Interviewer: The target is dephospho-CoA kinase from Chrysiogenaceae: MLIGLTGGIGSGKSTVSALLRARGVPVIDADEIGRAALTAGSPLLPEVVEAFGSHILDDQGQLDRRKLRAEIFSSPTRREQLNRLVHPYIARQRDLEIDRLRANHSVLFYDAALLLESEARTLMDAIVVVACEPEVQIRRVMERDGISRQQAVDAINAQMSLEGRLACADYVIDNNRDDMAHLEKQVDELLALLTQQAGRHTPQEK

The starting nanobody, numbered sequentially along its chain, is: DVQLVESGGGLVQPGGSLRLSCAASESKSSASRNAWYRQGPGEQRELVAVIIGETAANYADSVKGRFTISRDNAKNMVYLLMSNLRPEDTAVYYCNRGKKGPWGQGTQVTVSS

Here is the predicted structure of the unmutated complex.
Amino acid sequence: MLIGLTGGIGSGKSTVSALLRARGVPVIDADEIGRAALTAGSPLLPEVVEAFGSHILDDQGQLDRRKLRAEIFSSPTRREQLNRLVHPYIARQRDLEIDRLRANHSVLFYDAALLLESEARTLMDAIVVVACEPEVQIRRVMERDGISRQQAVDAINAQMSLEGRLACADYVIDNNRDDMAHLEKQVDELLALLTQQAGRHTPQEK
Amino acid sequence: DVQLVESGGGLVQPGGSLRLSCAASESKSSASRNAWYRQGPGEQRELVAVIIGETAANYADSVKGRFTISRDNAKNMVYLLMSNLRPEDTAVYYCNRGKKGPWGQGTQVTVSS
């Protein structure tokens, strides 16, 4: 079973992801794949050079991320052009990791902040939303990032609403409390349900 | 084999109240999504309320302040308390534990002017 894990900024999604990994459950991190797409020696390099020109390379012929960031910061058109190259790469790497992990794991997670906004949503057998009230999100973002309340509110409001995420959820992890034991209990209960469902349906269907 | 049975619907005047009940055949994880949806004539089902945790819930904007979702795990029950009902609240109401299912049979609520 392929399980989508998502949640808003300040919801504690990364804490849930860490708890899953600690229990031996594989978690494919979409944001980590996206970052790797732009590292030196990336297999995307020929395509990026074709689209942006060789001036984005350093003296050793490797992608200069600073030059590329400068180009996309000032140009929405260039930013979207880069995204069109990167999104297919993320999808391919995701699919490779899924195929590799399914050999030894009946349950695996795909962790993506933008899961519900992406085509990856349709590939998930179930969707888990890590949720907390907006005031809890605001407090946590302010504390984590050292930013003003208004900046935290703006960041939260730039994302899909909690109501919109919950409309898509099959499971909800409540992270309103600063209580690790409560969070661990929910993760353990969720894994018990998912493992039982995967064990009943030896094929990919239930 | 979880089965869900809604009850408590009926005909009510505008401004009235109803309490809907959802009986489940089994008690499950607190991570299971307990929700109420409604479907008006010719419309898609829309999310009305969902339990986030033991004490927290989220509501559609159209029902905030009027509807309250609650759960009694000992009885395997989920409730929707509806107050200050309006004609636009007329729908079949369904309880649910995940968007893909299981779904109950639904209970009709009719608010007539």

Designer: All the structures and outcomes here are computed predictions, not laboratory measurements.

Interviewer: What happens with E54G, in the binder's CDR2?

Designer: E54 only grazes the target's D174 and R177. The candidate ranks lower than the start, and the model cannot place it confidently. Such faint contacts hardly explain the drop.

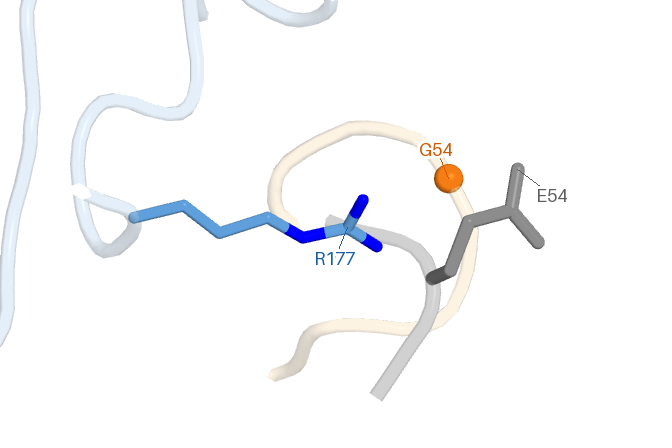
E54G near the target's R177, with the old side chain gray, the new one orange and target residues blue. Only one of the repeated predictions is pictured each time, with dashes for its possible hydrogen bonds; a bond that most other predictions lack is treated as absent in the text.

Interviewer: And V50E, in the same loop?

Designer: V50 rests against L166, on a target helix. This candidate is expected to be a weaker binder, with no reliable pose. A charged carboxylate is probably a poor neighbor for leucine.

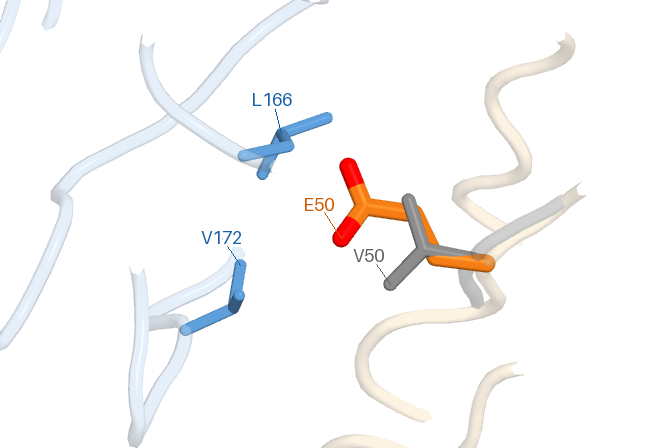
V50E laid onto the earlier pose, beside the target's L166 and V172.

Interviewer: What about E54W?

Designer: It replaces that same lightly touching glutamate with a large ring system. The candidate ranks lower, and its placement is uncertain. Extra bulk apparently offers nothing here, so the starting design stays.

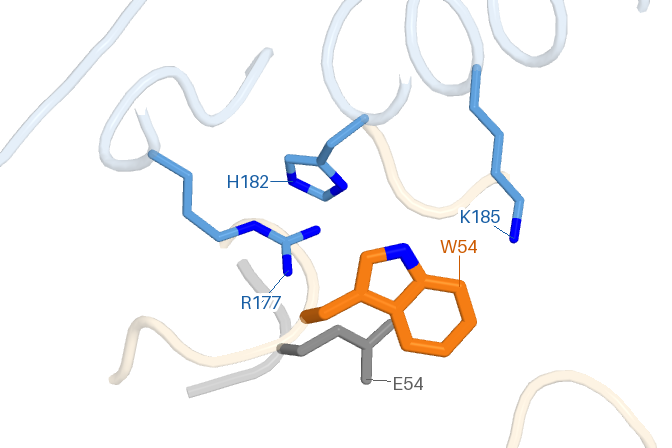
E54W with the target's R177, H182 and K185.

Interviewer: How does A56S fare in CDR2?

Designer: A56 just brushes the target's loop residues E133 and N176. With serine, the nanobody is more likely to bind, by the model, and becomes the best design so far. S56 hydrogen-bonds to both and lies against E133. The added hydroxyl seems to supply a polar partner that alanine cannot.

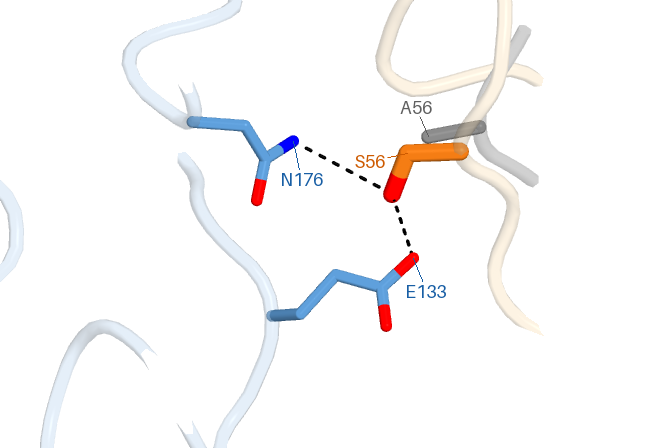
A56S with the target's E133 and N176.

Interviewer: Building on that, what does N34M do?

Designer: N34, in CDR1, has no consistent contact with the target. The candidate ranks far lower and has no dependable pose. Asparagine may support the nanobody's own structure, but the contacts cannot tell us.

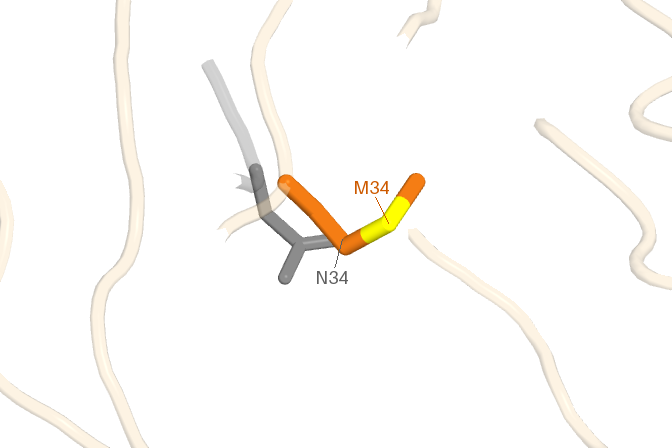
N34M, with no target residue close enough to draw.

Interviewer: And E54G, now with S56 present?

Designer: Here E54 skims only the target's D174. This candidate is expected to be a stronger binder, and it carries forward. G54 makes no lasting contact, but the binder's S32 gains a hydrogen bond to the backbone of the target's V172, and the binder's I52 shifts from A131 and D174 toward V172. Glycine may let the loop settle differently, though evidently context matters: the same swap ranks lower without S56.

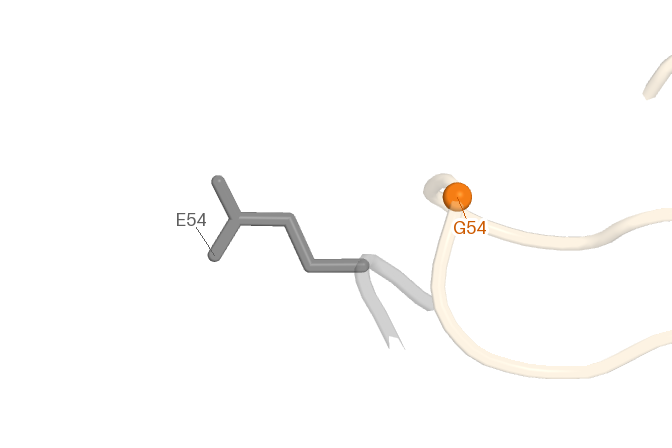
E54G in the S56 design, with no target residue close enough to draw.

Interviewer: What comes of K100I, in CDR3?

Designer: K100 hydrogen-bonds to the backbone of the target's M124, lies against D125, A126 and D170, and bonds to D170 through its own backbone. The candidate is much less likely to bind, by the model, and no convincing pose emerges. Isoleucine's branched, nonpolar side chain probably sits badly among those aspartates and backbone oxygens.

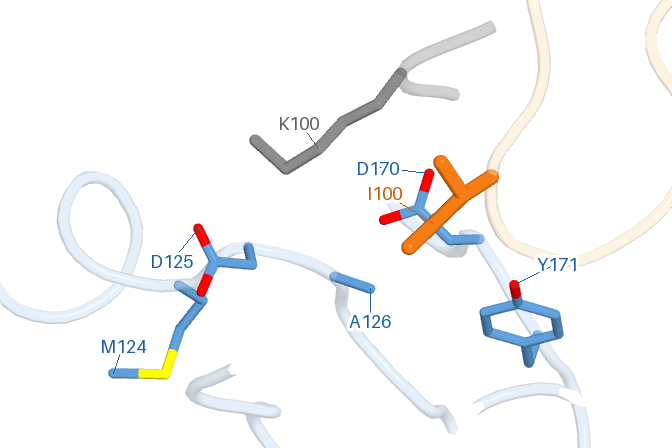
K100I laid onto the earlier pose, near the target's M124, D125, A126 and D170.

Interviewer: How about A31L, in CDR1?

Designer: At this stage A31 holds no steady contact. Leucine ranks higher, giving a new best design so far. L31 nestles against Q186, E189 and L190 on a target helix and forms a backbone-to-backbone hydrogen bond with strand residue V172. The binder's S32 lets go of V172, while its R33 trades a backbone bond with A169 for bonds with A167 and D170. Leucine plausibly fills space between helix and strand that alanine cannot reach.

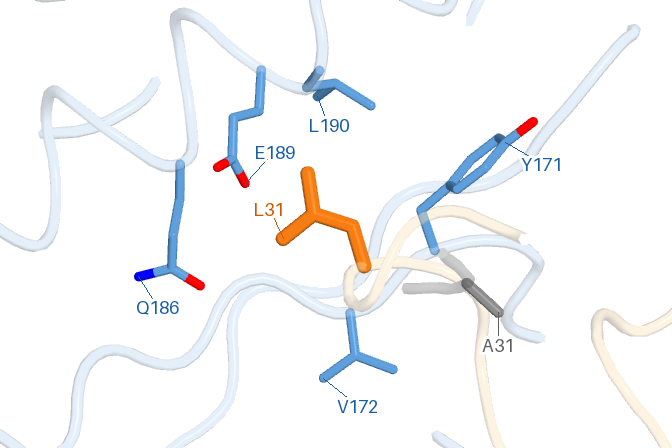
A31L among the target's V172, Q186, E189 and L190, with the old binder laid onto the new pose.

Interviewer: With L31 in place, what does I52S do?

Designer: I52, in CDR2, leans on the target's A131 and D174. The candidate is expected to be a much weaker binder. S52 touches V172 instead, and despite some gains in CDR1, the binder loses S56's bond to N176 and K99's backbone bond to A169. Serine may be too small to brace this region.

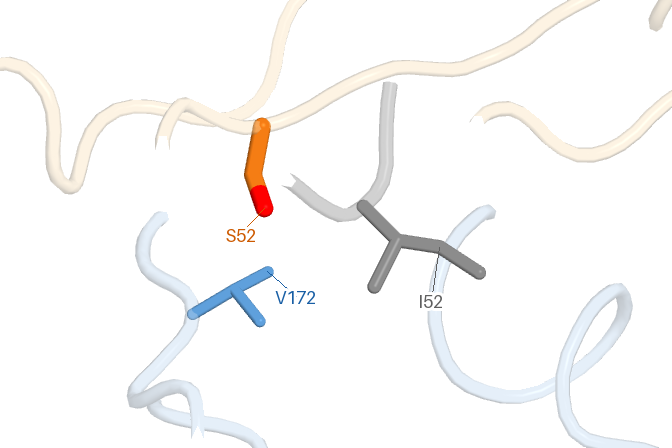
I52S beside the target's V172, with the old binder laid onto the new pose.

Interviewer: And next door, G53N?

Designer: G53 has only glancing contact with the target's D174. This one ranks far lower, with no trustworthy pose. The loop may need glycine's backbone freedom, or lack room for a side chain.

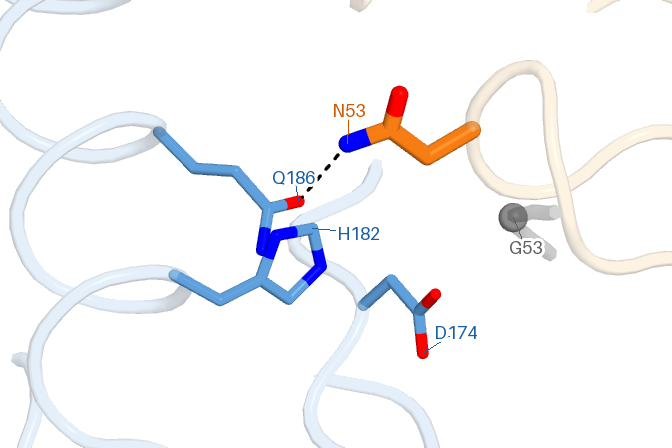
G53N with the target's D174, H182 and Q186.

Interviewer: What happens with S29R, in CDR1?

Designer: S29 sits at the fringe of the target's L193. By the model, the candidate is far less likely to bind, and its position is unresolved. A long, charged arginine might crowd that helix, although so light a contact is thin evidence.

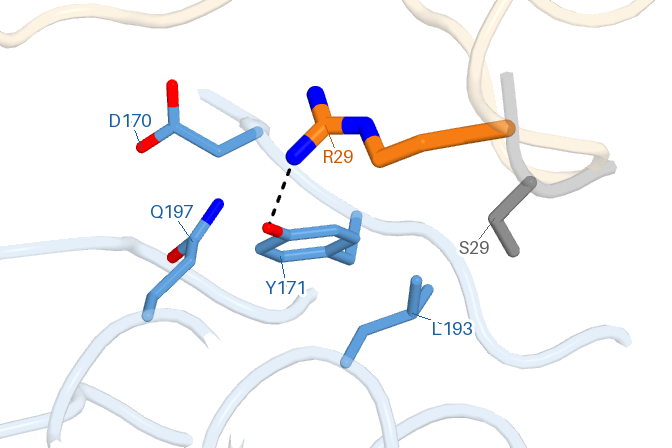
S29R near the target's Y171, L193 and Q197.

Interviewer: And S32Y, in that loop too?

Designer: S32 now scarcely reaches the target's D170 and Y171. Tyrosine makes for an expected stronger binder, which takes over as the best design so far. Its ring lies against Y171 and L193, and it hydrogen-bonds to Q197. The binder's S29 also closes onto L193, and its K100 onto D125. Covering that hydrophobic patch is a likely source of the gain.

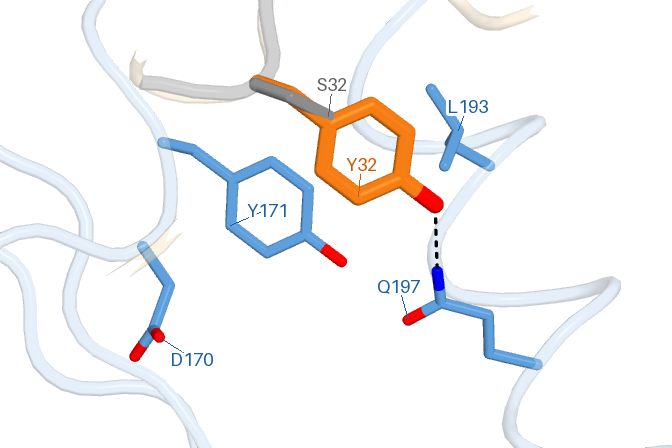
S32Y with the target's D170, Y171, L193 and Q197.

Interviewer: From there, how does G53R do?

Designer: G53 still only grazes the target's D174. The candidate ranks far lower and cannot be placed with confidence. Both asparagine and arginine fare badly, suggesting that this spot needs glycine's small size or flexibility.

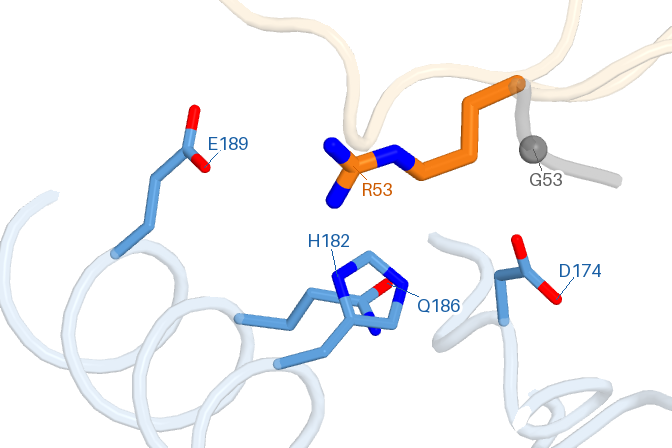
G53R with the target's D174, H182, Q186 and E189.

Interviewer: What about I52Y?

Designer: I52 is now against the target's A131, L166 and D174. The model makes this candidate less likely to bind. Y52 keeps those contacts, adds V172 and hydrogen-bonds to E133 and N176, but the binder's S56 loses E133 and bonds to D174. Tyrosine may be competing with S56 for partners. Given serine's result too, a medium-sized hydrophobic residue seems to fit best.

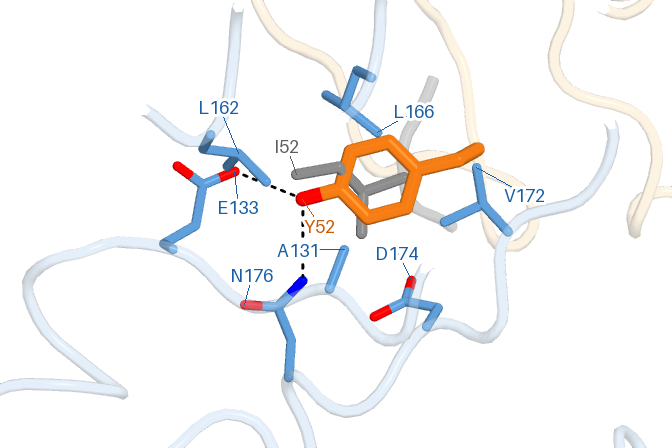
I52Y among the target's A131, E133, L166, V172, D174 and N176.

Interviewer: How does Y59K turn out?

Designer: Y59, at the end of CDR2, just brushes the target's E163. The candidate is expected to be a weaker binder. K59 does no more than brush E163 either, while the binder's L47 loses A167 and its S56 loses E133. The effect looks indirect, perhaps through the way tyrosine supports CDR2.

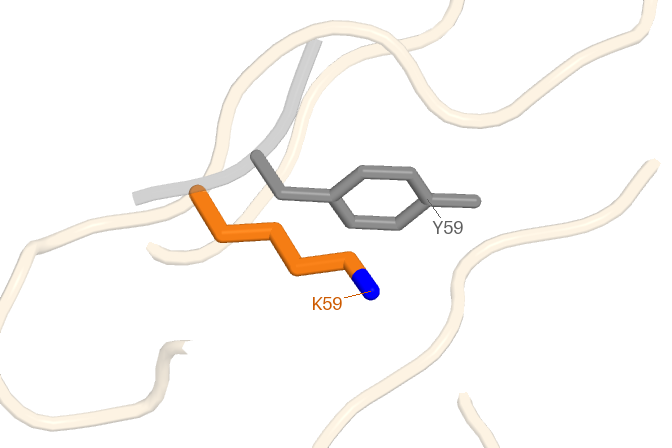
Y59K, with no target residue close enough to draw.

Interviewer: And K100N?

Designer: K100 now bonds to the backbones of the target's M124 and D125, rests on D125 and D170, and keeps its backbone bond to D170. The candidate ranks about level, so lysine stays. N100 gives up M124 and D125 but retains the D170 contacts and adds another hydrogen bond there. Set beside isoleucine, this suggests polarity matters more than positive charge.

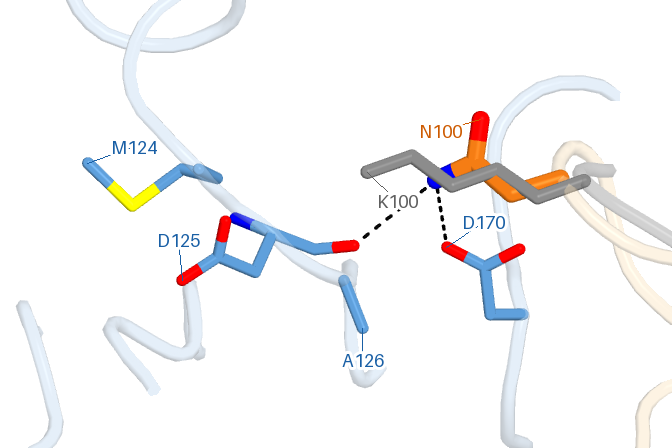
K100N with the target's M124, D125, A126 and D170.

Interviewer: What does Y32V do?

Designer: Y32 covers the target's Y171 and L193 and bonds to Q197. The candidate is about as likely to bind, by the model, and tyrosine is kept. V32 touches only Y171. Hydrophobic contact with Y171 may therefore be what counts, with the Q197 bond dispensable.

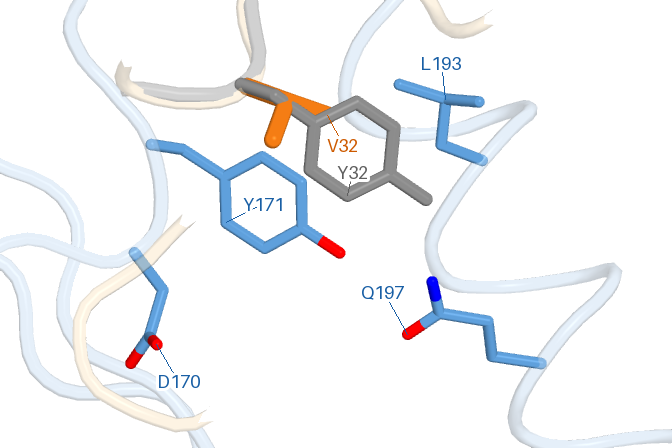
Y32V with the target's D170, Y171, L193 and Q197.

Interviewer: Which design comes out best overall?

Designer: The one carrying A31L, S32Y, E54G and A56S. It ranks far higher than the start, and its predicted interface is confident.

Its sequence is: DVQLVESGGGLVQPGGSLRLSCAASESKSSLYRNAWYRQGPGEQRELVAVIIGGTSANYADSVKGRFTISRDNAKNMVYLLMSNLRPEDTAVYYCNRGKKGPWGQGTQVTVSS

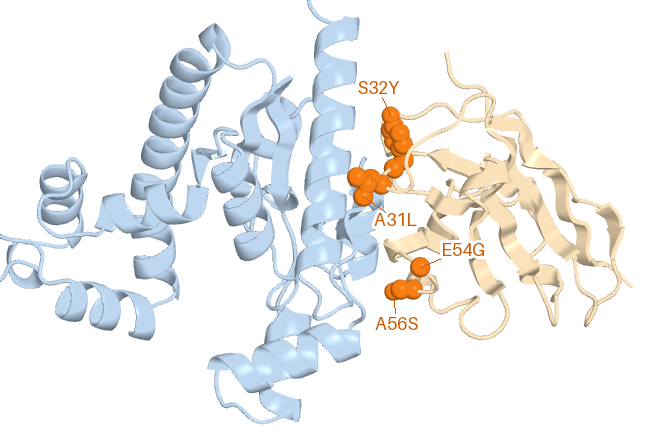
The final complex, with the target pale blue, the binder pale orange and side chains that differ from the start as orange spheres.

Interviewer: So what does this target want from a binder?

Designer: The predictions favor hydrophobic packing around a core of backbone hydrogen bonds. In CDR1, that means leucine at 31 against the target's Q186, E189 and L190, and tyrosine or valine at 32 against Y171. The binder's L31, R33 and K99 bond to the target's backbone between L166 and V172. In CDR2, they favor V50 and I52 over the target's L166, and serine at 56 for E133 and N176. Position 100 suits a polar residue, lysine or asparagine, beside the target's D170.

They also favor keeping the binder's S29, N34, G53 and Y59, with glycine at 54 once S56 is present. They weigh against a negative charge at 50, a tiny or bulky residue at 52, tryptophan at 54 and a nonpolar one like isoleucine at 100.